Reading a nanobody interface, substitution by substitution

The starting design is a 116-residue nanobody that sits against strands, loops and a short terminal helix of its target, a bacterial DUF3768 domain-containing protein.

Target sequence: MPEVNASKIAALNDQARRTFTGCRTVITLGVQALDDLSGLLDKVRRFDAFTPDNDPYGEHDFGSFIHGGQTIFWKFDYYDLDITMHSPDPSDLTVTARVLTIMLADEY

Starting nanobody: QLQLVESGGGLVQAGGSLRLSCTASGSGYDMGWFRQGPGKEREFVALIRSDGGSKYYADSVKGRFTISRDNAKNTLYLQMNSLKSEDTAVYYCAATEPSGGSSYVWGKGTRVTVSS

Predicted complex (target, then binder):
Amino acid sequence: MPEVNASKIAALNDQARRTFTGCRTVITLGVQALDDLSGLLDKVRRFDAFTPDNDPYGEHDFGSFIHGGQTIFWKFDYYDLDITMHSPDPSDLTVTARVLTIMLADEY
Amino acid sequence: QLQLVESGGGLVQAGGSLRLSCTASGSGYDMGWFRQGPGKEREFVALIRSDGGSKYYADSVKGRFTISRDNAKNTLYLQMNSLKSEDTAVYYCAATEPSGGSSYVWGKGTRVTVSS
């Protein structure tokens, strides 16, 4: 069941990342200070460079790219609806609050 | 308190290889390598997540460097092949908690010098 669950998680993460809906999107101060923030956010939405090395479980929950000479990370975290602990099931939207964080590599 | 100790730095000819090690005093961390070259800002090199499989590389090292870890020894590795003069830097081991901390714990660094 892990592979089926990972596919579902990836689909939910892709939808949230591509639209910035269905999640709380956090942009760190370091990223906000960079030039061309709208272009940076477009790179997050269009990200598709998943490989077996960087995404071995197929969840599409983390990625990196270069923007203006800086390495940018984006990352999903899954919480329960009260945002007090990890989600009991990241594939179930009724029990999961998704947070997408966009940050500099040294802010990770 | 988490401690990180790097080793394996040294002087190497361009085209050569080195393997860096970083031993951690605890387990369960996301771990990575950063470097700071002469007159440059610290830059990201590679990260391996605590899940044991997710690896990420800066574009400038992709295909030449390999990050790995041995969880039984709490040791992080960086295999550096096809070294270039621009790889000359102090290499820092870094660790952070996977569930939320915003701060890395840093090692003291190990110097790599690539001569042409």
């Amino acid at each position: 069941m892990p592979e089926v669950n990972a596919s579902k998680i990836a689909a939910l993460n892709d939808q949230a990342r591509r639209t910035f809906t269905g999640c709380r999107t956090v942009i760190t101060l370091g990223v906000q200070a960079l030039d061309d923030l709208s272009g940076l956010l477009d790179k997050v939405r269009r990200f598709d460079a998943f490989t077996p090395d960087n995404d071995p479980y197929g969840e599409h929950d983390f990625g990196s790219f270069i923007h203006g000479g800086q390495t940018i990370f984006w990352k999903f975290d899954y919480y329960d609806l009260d945002i007090t602990m990890h989600s009991p099931d990241p594939s179930d939207l009724t029990v999961t609050a998704r947070v997408l964080t966009i940050m500099l590599a040294d802010e990770y | 308190q988490l401690q990180l100790v790097e080793s394996g730095g040294g002087l190497v000819q361009a085209g050569g290889s080195l393997r860096l090690s970083c031993t951690a005093s605890g387990s369960g961390y996301d771990m990575g390598w950063f470097r700071q070259g002469p007159g440059k800002e610290r830059e990201f090199v590679a990260l391996i997540r605590s899940d044991g499989g997710s690896k990420y590389y800066a574009d400038s090292v992709k295909g030449r460097f390999t990050i790995s870890r041995d969880n039984a020894k709490n040791t992080l590795y960086l295999q550096m092949n096809s070294l270039k003069s621009e790889d000359t830097a102090v290499y820092y081991c870094a660790a952070t908690e996977p569930s939320g901390g915003s701060s890395y714990v840093w090692g003291k660094g190990t110097r790599v010098t690539v001569s042409s």

Numbering runs sequentially along each chain and follows no antibody scheme. Every structure and binding outcome here is predicted by computation, and none is measured.

The binder's F34, F44 and L47 cover a largely hydrophobic patch that includes target F62, F73 and A105. Binder R49 forms a salt bridge with target D61, while binder D51, S54, K55 and Y56 meet the target loop from D53 to Y57. The target's last residue, Y108, is surrounded by binder D30, L47, T96 and Y104. Each step modifies the incumbent, the best design so far, and is compared with it.

1. What happens when R49P and G101D are made together? The modelled interface deteriorates sharply, and the starting design stays. Proline cannot replace the arginine's salt bridge to target D61, and it also restricts the backbone. Binder G101 has no steady contact to lose. The variant cannot be placed reliably on the target, so blaming the lost bridge is an inference.

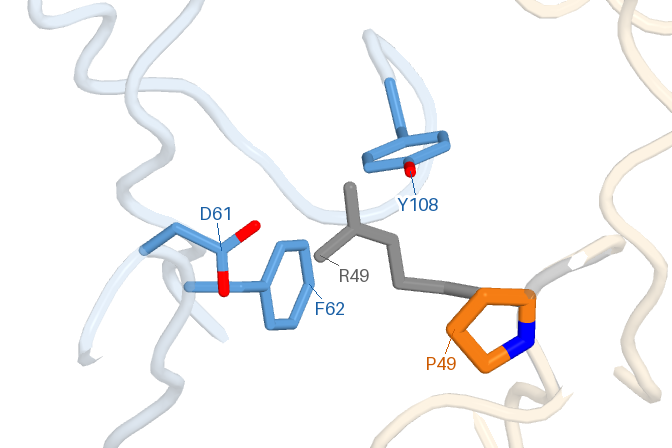
R49P laid onto the incumbent's pose near target D61, F62 and Y108, with the old side chain gray, the new one orange and target residues blue. In every panel, a dashed line is a polar contact in that particular model; the text follows the consensus of the predictions, so the two can differ.

2. How does S54D fare? It is strongly disfavored by the calculation and is dropped. The serine rests against target P56, whereas the aspartate variant has no dependable pose. Target D53, D55 and D61 lie nearby, so an added negative charge is plausibly repelled.

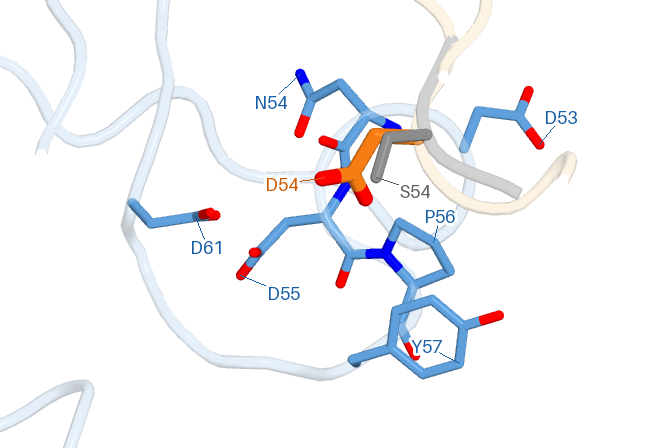
S54D laid onto the incumbent's pose, with target D53, D55, P56 and D61.

3. What does G101D do by itself? The prediction is essentially unchanged, and the incumbent stays. Neither glycine nor aspartate touches the target steadily. This points to R49P as the damaging substitution in step 1.

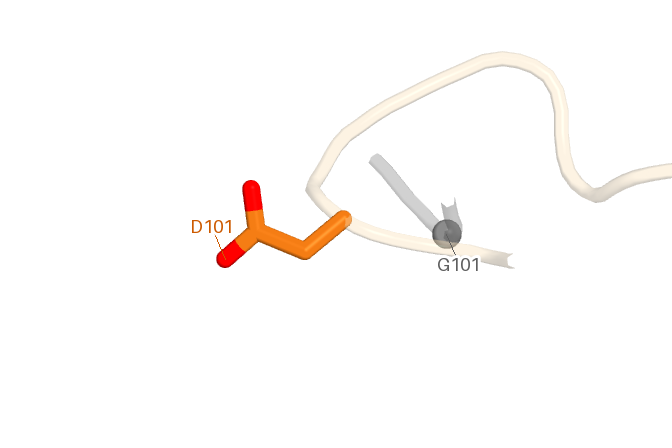
G101D, with no target residue close enough to be drawn.

4. And D30I with R49Q? The pair is predicted to bind far worse and is set aside. Isoleucine cannot make the aspartate's hydrogen bond to target Y108, and glutamine, though polar, has no charge to pair with target D61. Either loss could explain why no reliable complex emerges.

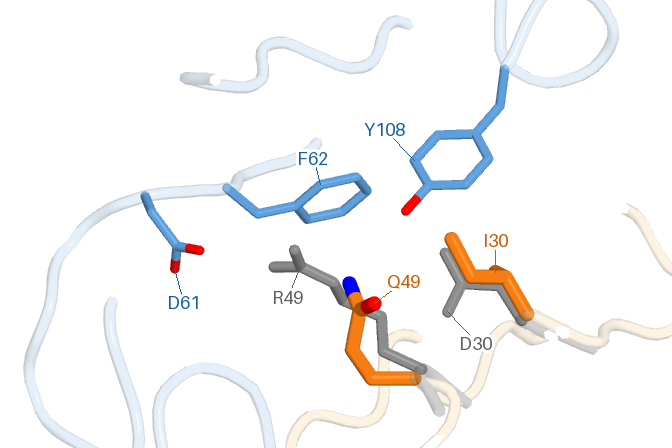
D30I and R49Q laid onto the incumbent's pose, with target D61, F62 and Y108.

5. What comes of combining L47Y and S54G? The calculation strongly disfavors them, leaving the incumbent in place. Binder L47 fits among target F62, F73 and Y108, where a larger ring with a polar hydroxyl may be hard to accommodate. Glycine removes the side chain resting on target P56. The new pose is uncertain, and this step cannot separate the two effects.

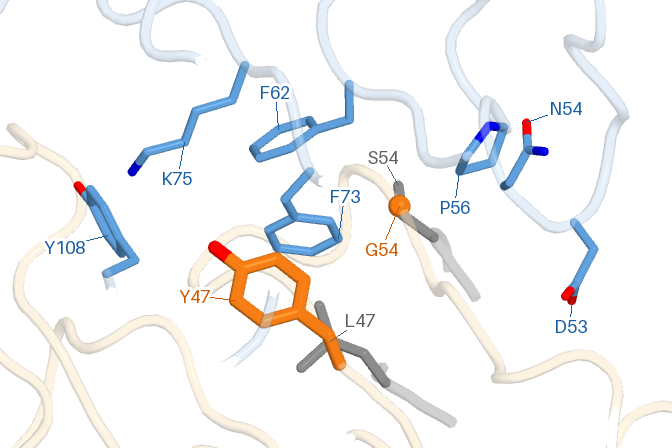
L47Y and S54G, with target residues including P56, F62, F73 and Y108.

6. How does L47Y do alongside T96P? The modelled interface deteriorates greatly, and neither is kept. Both original side chains lie against target Y108, and the variant has no settled placement. Tyrosine may crowd that site, while proline may distort the base of the binder's CDR3 loop.

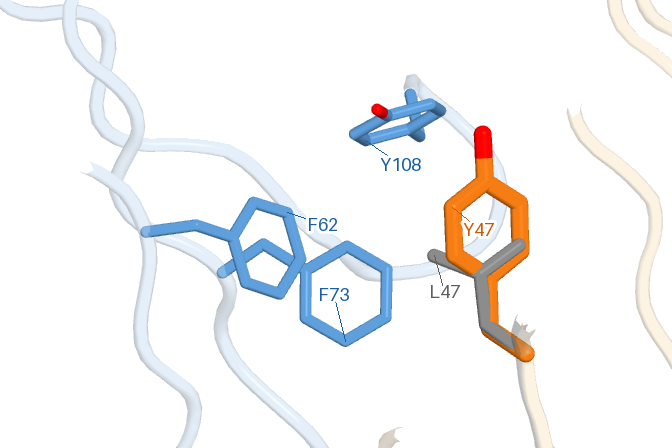
L47Y laid onto the incumbent's pose, with target F62, F73 and Y108.

7. What if L47Y is paired with K55T? Predicted binding is far worse, so the incumbent remains. Binder K55 bonds to target D53 backbone to backbone, which threonine could in principle also do. With no trustworthy pose to inspect, suspicion falls on the recurring replacement of leucine in the aromatic patch, though K55T may contribute.

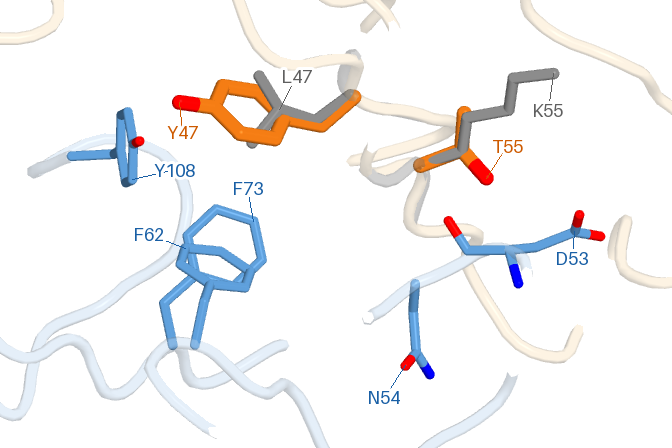
L47Y and K55T laid onto the incumbent's pose, with target D53, N54, F62, F73 and Y108.

8. What is the effect of Y56R with S103Y? They are heavily disfavored by the calculation and discarded. Binder Y56 lies against target N54 and F62 and hydrogen-bonds to the N54 backbone, while binder S103 has no steady contact. A flexible, charged arginine may be a poor stand-in for that ring, but the variant's position is too uncertain to tell.

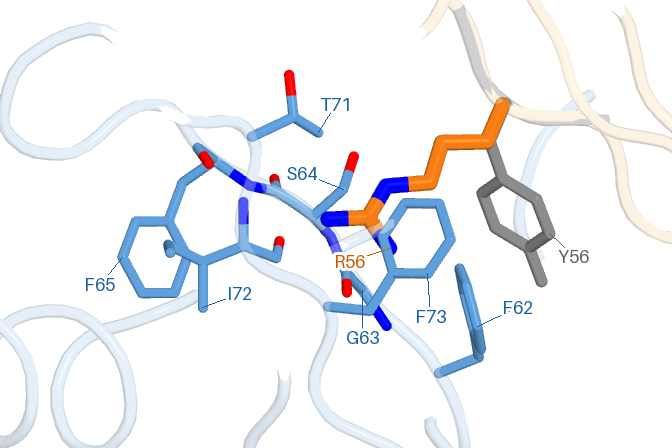
Y56R laid onto the incumbent's pose, near target F62, S64, T71 and F73.

9. Where do K55Y and T96W lead? The variant is predicted to bind much worse and is not retained. Neither the backbone bond from K55 to target D53 nor the packing of T96 against target Y108 has a reliably modelled successor. Tryptophan may be too bulky for the threonine's space, although it is not tested alone.

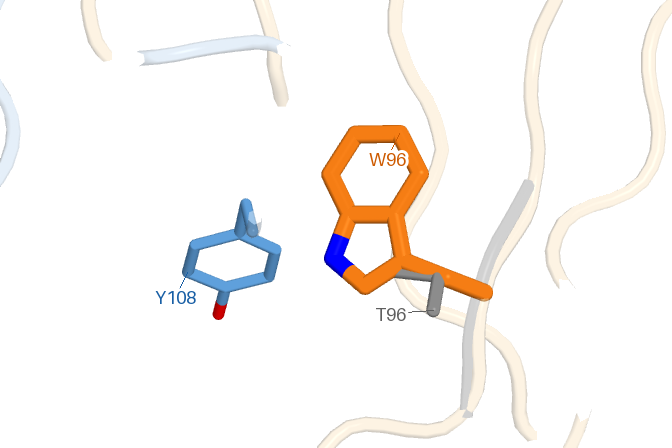
T96W laid onto the incumbent's pose, beside target Y108.

10. How about L47Y with R49G? The modelled interface deteriorates severely, and the incumbent stands. The pair alters the packing against target F62, F73 and Y108 and removes the charge facing target D61, leaving no convincing pose. Every design so far with Y47 fares badly, though always with another substitution present.

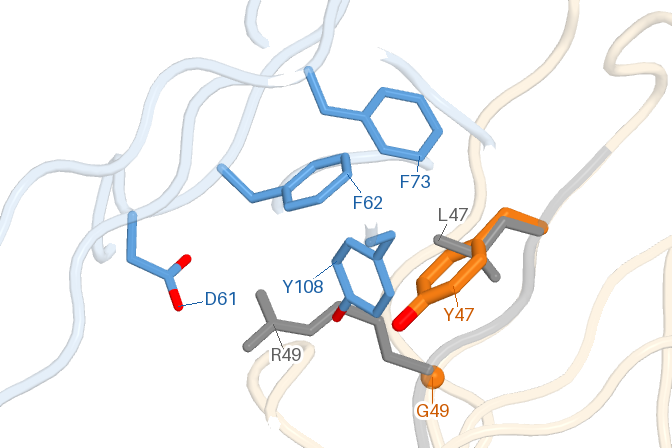
L47Y and R49G laid onto the incumbent's pose, with target D61, F62, F73 and Y108.

11. What do T96M and S102Y bring? They are disfavored by the calculation and left behind. Binder T96 sits against target Y108, which binder S102 only grazes. Larger side chains might crowd this end of the target, but the new contacts cannot be established.

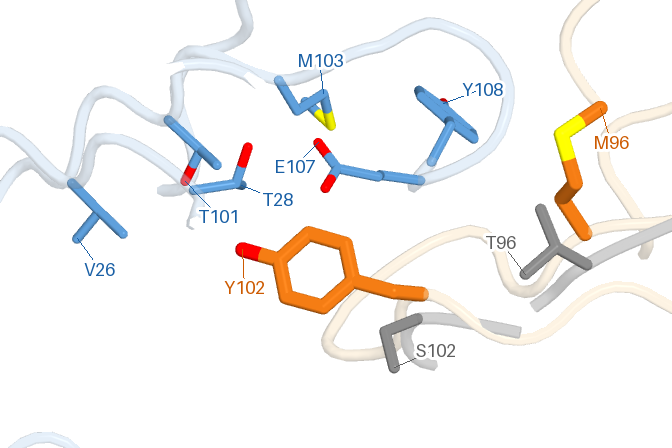
T96M and S102Y, with target V26, T28, T101, M103, E107 and Y108.

12. What happens with G101Y and Y104K? The design is predicted to bind far better and becomes the incumbent. Where glycine had no steady contact, binder Y101 spreads over target V26, T28, T101, M103 and Y108, whose methyl groups and other nonpolar surfaces suit an aromatic ring. Binder K104 still touches target D106, but gives up the tyrosine's packing on Y108 and bonds to the backbone of Y108 instead of A105. Binder P98 and G100 gain backbone hydrogen bonds to target Y108 and K75, respectively. Meanwhile binder S54 eases off target P56, and binder D51 comes near the like-charged target D61. The new ring is the likely source of the gain, but this step does not isolate it.

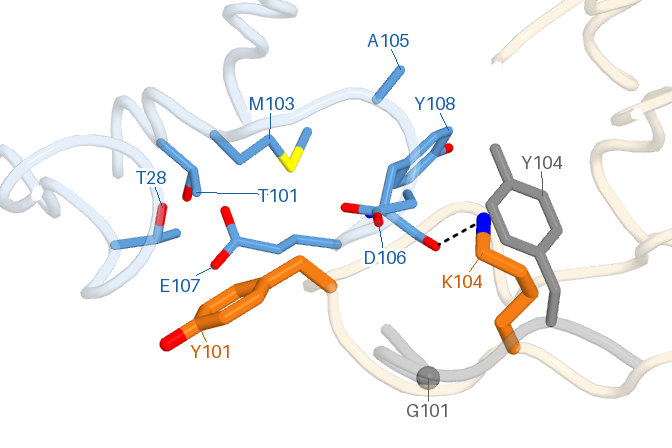
G101Y and Y104K, with target T28, T101, M103, A105, D106 and Y108.

13. How does this incumbent respond to R49G and Y101S? Its modelled interface deteriorates drastically, so both are rejected. Glycine gives up the salt bridge to target D61 and the packing on F62, and serine is too small to cover the tyrosine's patch. No dependable pose remains, and the two losses cannot be weighed separately.

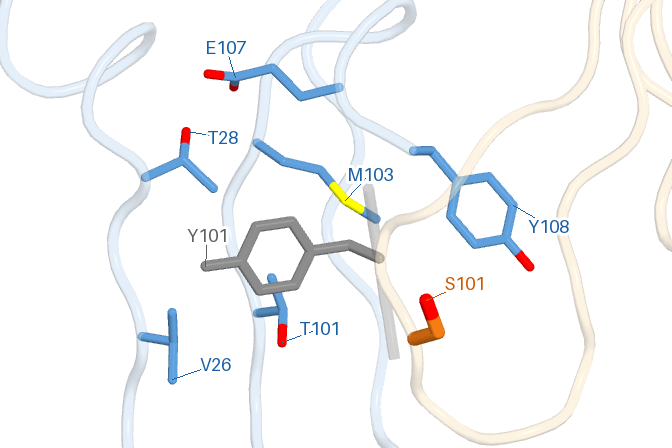
Y101S laid onto the incumbent's pose, with target V26, T28, T101, M103 and Y108.

14. Does K55N matter on its own? It is predicted to bind worse, and lysine stays. Both residues make the same backbone hydrogen bond with target D53, so the contacts do not explain the difference. The lysine's positive charge may simply suit this acidic loop.

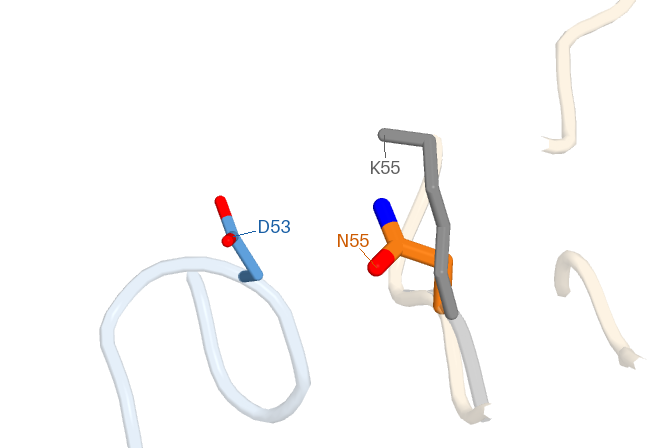
K55N beside target D53.

15. What does S54G do alone? The modelled interface improves, and G54 joins the incumbent. Serine and glycine both merely brush target D53, N54 and P56, so the changes lie elsewhere. Binder K55 now rests on target D53, binder D51 is no longer close to target D61, and binder K104 gains packing on target Y108 and a bond to the D106 backbone. Contacts from binder Y101 to target Y108 and from binder S102 to target E107 are lost. Glycine's flexibility may let its loop settle better, and the result makes L47Y the likelier culprit in step 5.

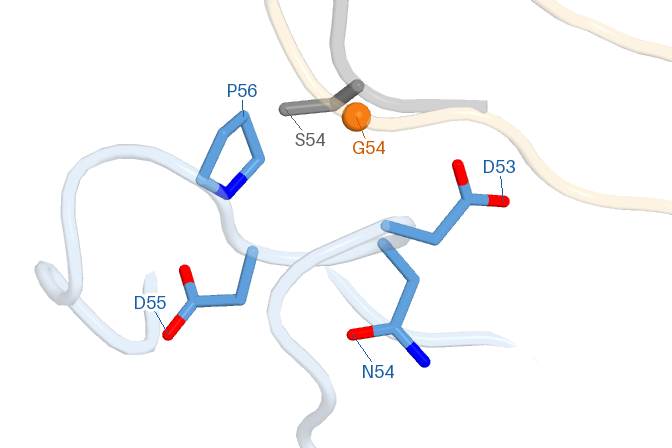
S54G, with target D53, N54, D55 and P56.

16. What follows from D51G with K104Y? The pair is favored by the calculation and carried forward. Binder G51 keeps the hydrogen bond to target Y57, which needs only the backbone. The restored Y104 lies against target D106 and Y108 as lysine did, but bonds to the backbone of A105 instead of theirs. Binder R49 and T96 gain hydrogen bonds to target Y108, and binder Y101 trades contact with target M103 for V26. Shedding an acid beside an acidic surface may help, as may the returning ring, but neither can take sole credit.

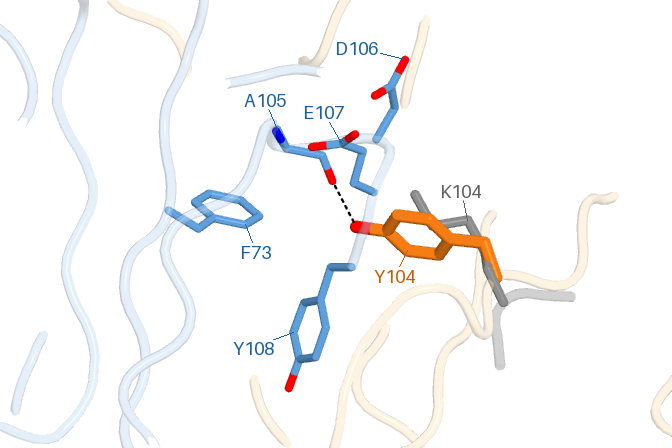
K104Y, with target F73, A105, D106, E107 and Y108.

17. What if Y101G is now made alone? Predicted binding becomes far worse, and the incumbent keeps its tyrosine. Packing on target V26, T28 and T101 disappears, and glycine makes no steady contact in its place. Binder R49, T96 and P98 also lose hydrogen bonds to target Y108, and R49 ends up near the positively charged target K75. This isolates the tyrosine's contribution and suggests that it steadies the surrounding interface too.

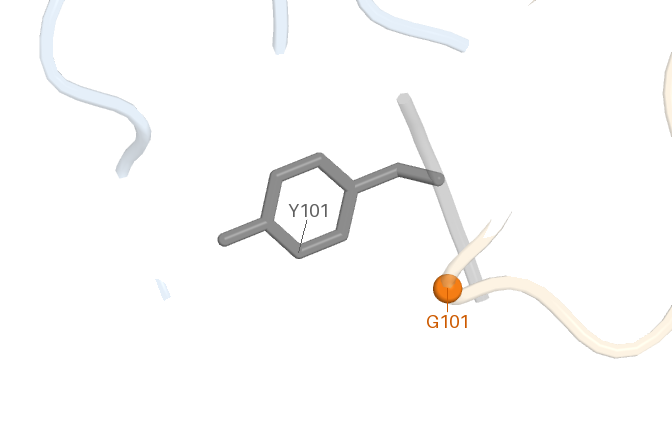
Y101G, with the old binder laid onto the new pose and no target residue close enough to be drawn.

18. How do R49H and T96W fare together? The calculation strongly disfavors them, and the incumbent is unchanged. Histidine is shorter than arginine and mostly neutral, so it is unlikely to keep the links to target D61, F62 and Y108. Tryptophan puts a bulky ring where threonine both touches target Y108 and bonds to its backbone. The variant has no reliable placement, and either substitution could be responsible.

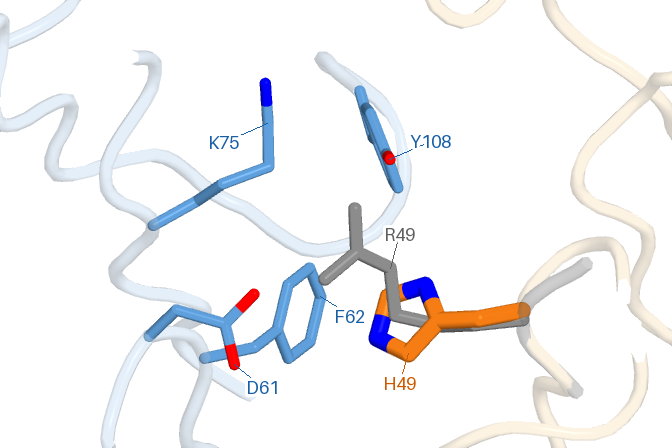
R49H laid onto the incumbent's pose, with target D61, F62, K75 and Y108.

The best design overall comes from step 16 and differs from the start by D51G, S54G and G101Y. Its interface is modelled with confidence, and it is predicted to bind far better than the starting nanobody.

Final nanobody: QLQLVESGGGLVQAGGSLRLSCTASGSGYDMGWFRQGPGKEREFVALIRSGGGGKYYADSVKGRFTISRDNAKNTLYLQMNSLKSEDTAVYYCAATEPSGYSSYVWGKGTRVTVSS

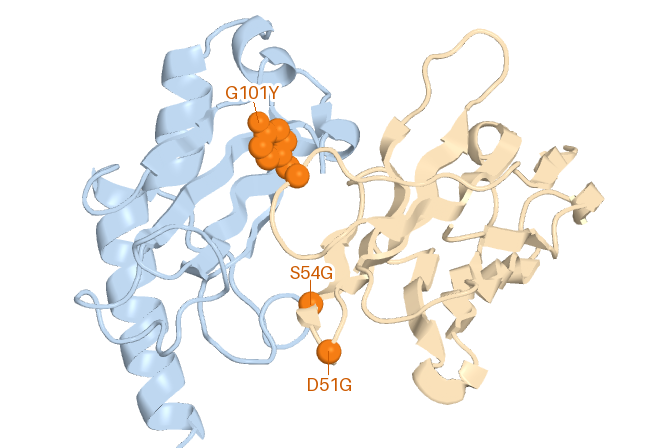
The final complex, with the target pale blue, the binder pale orange and the changes D51G, S54G and G101Y as orange spheres.

Against this target, the predictions favor a binder with tyrosine at 101 to cover target V26, T28 and T101, and arginine at 49 to pair with target D61. Beside the acidic loop they favor glycine at binder position 54 and lysine over asparagine at 55, while glycine suffices at 51. The best model also keeps binder F34, F44, L47 and Y56 on the hydrophobic patch, with D30, T96 and Y104 around target Y108. The clearest things to avoid are an acid at binder position 54 and loss of the ring at 101. Replacing binder D30, R49 or Y56, enlarging L47, and putting proline or a bulky residue at 96 are also disfavored, although that evidence comes only from paired substitutions.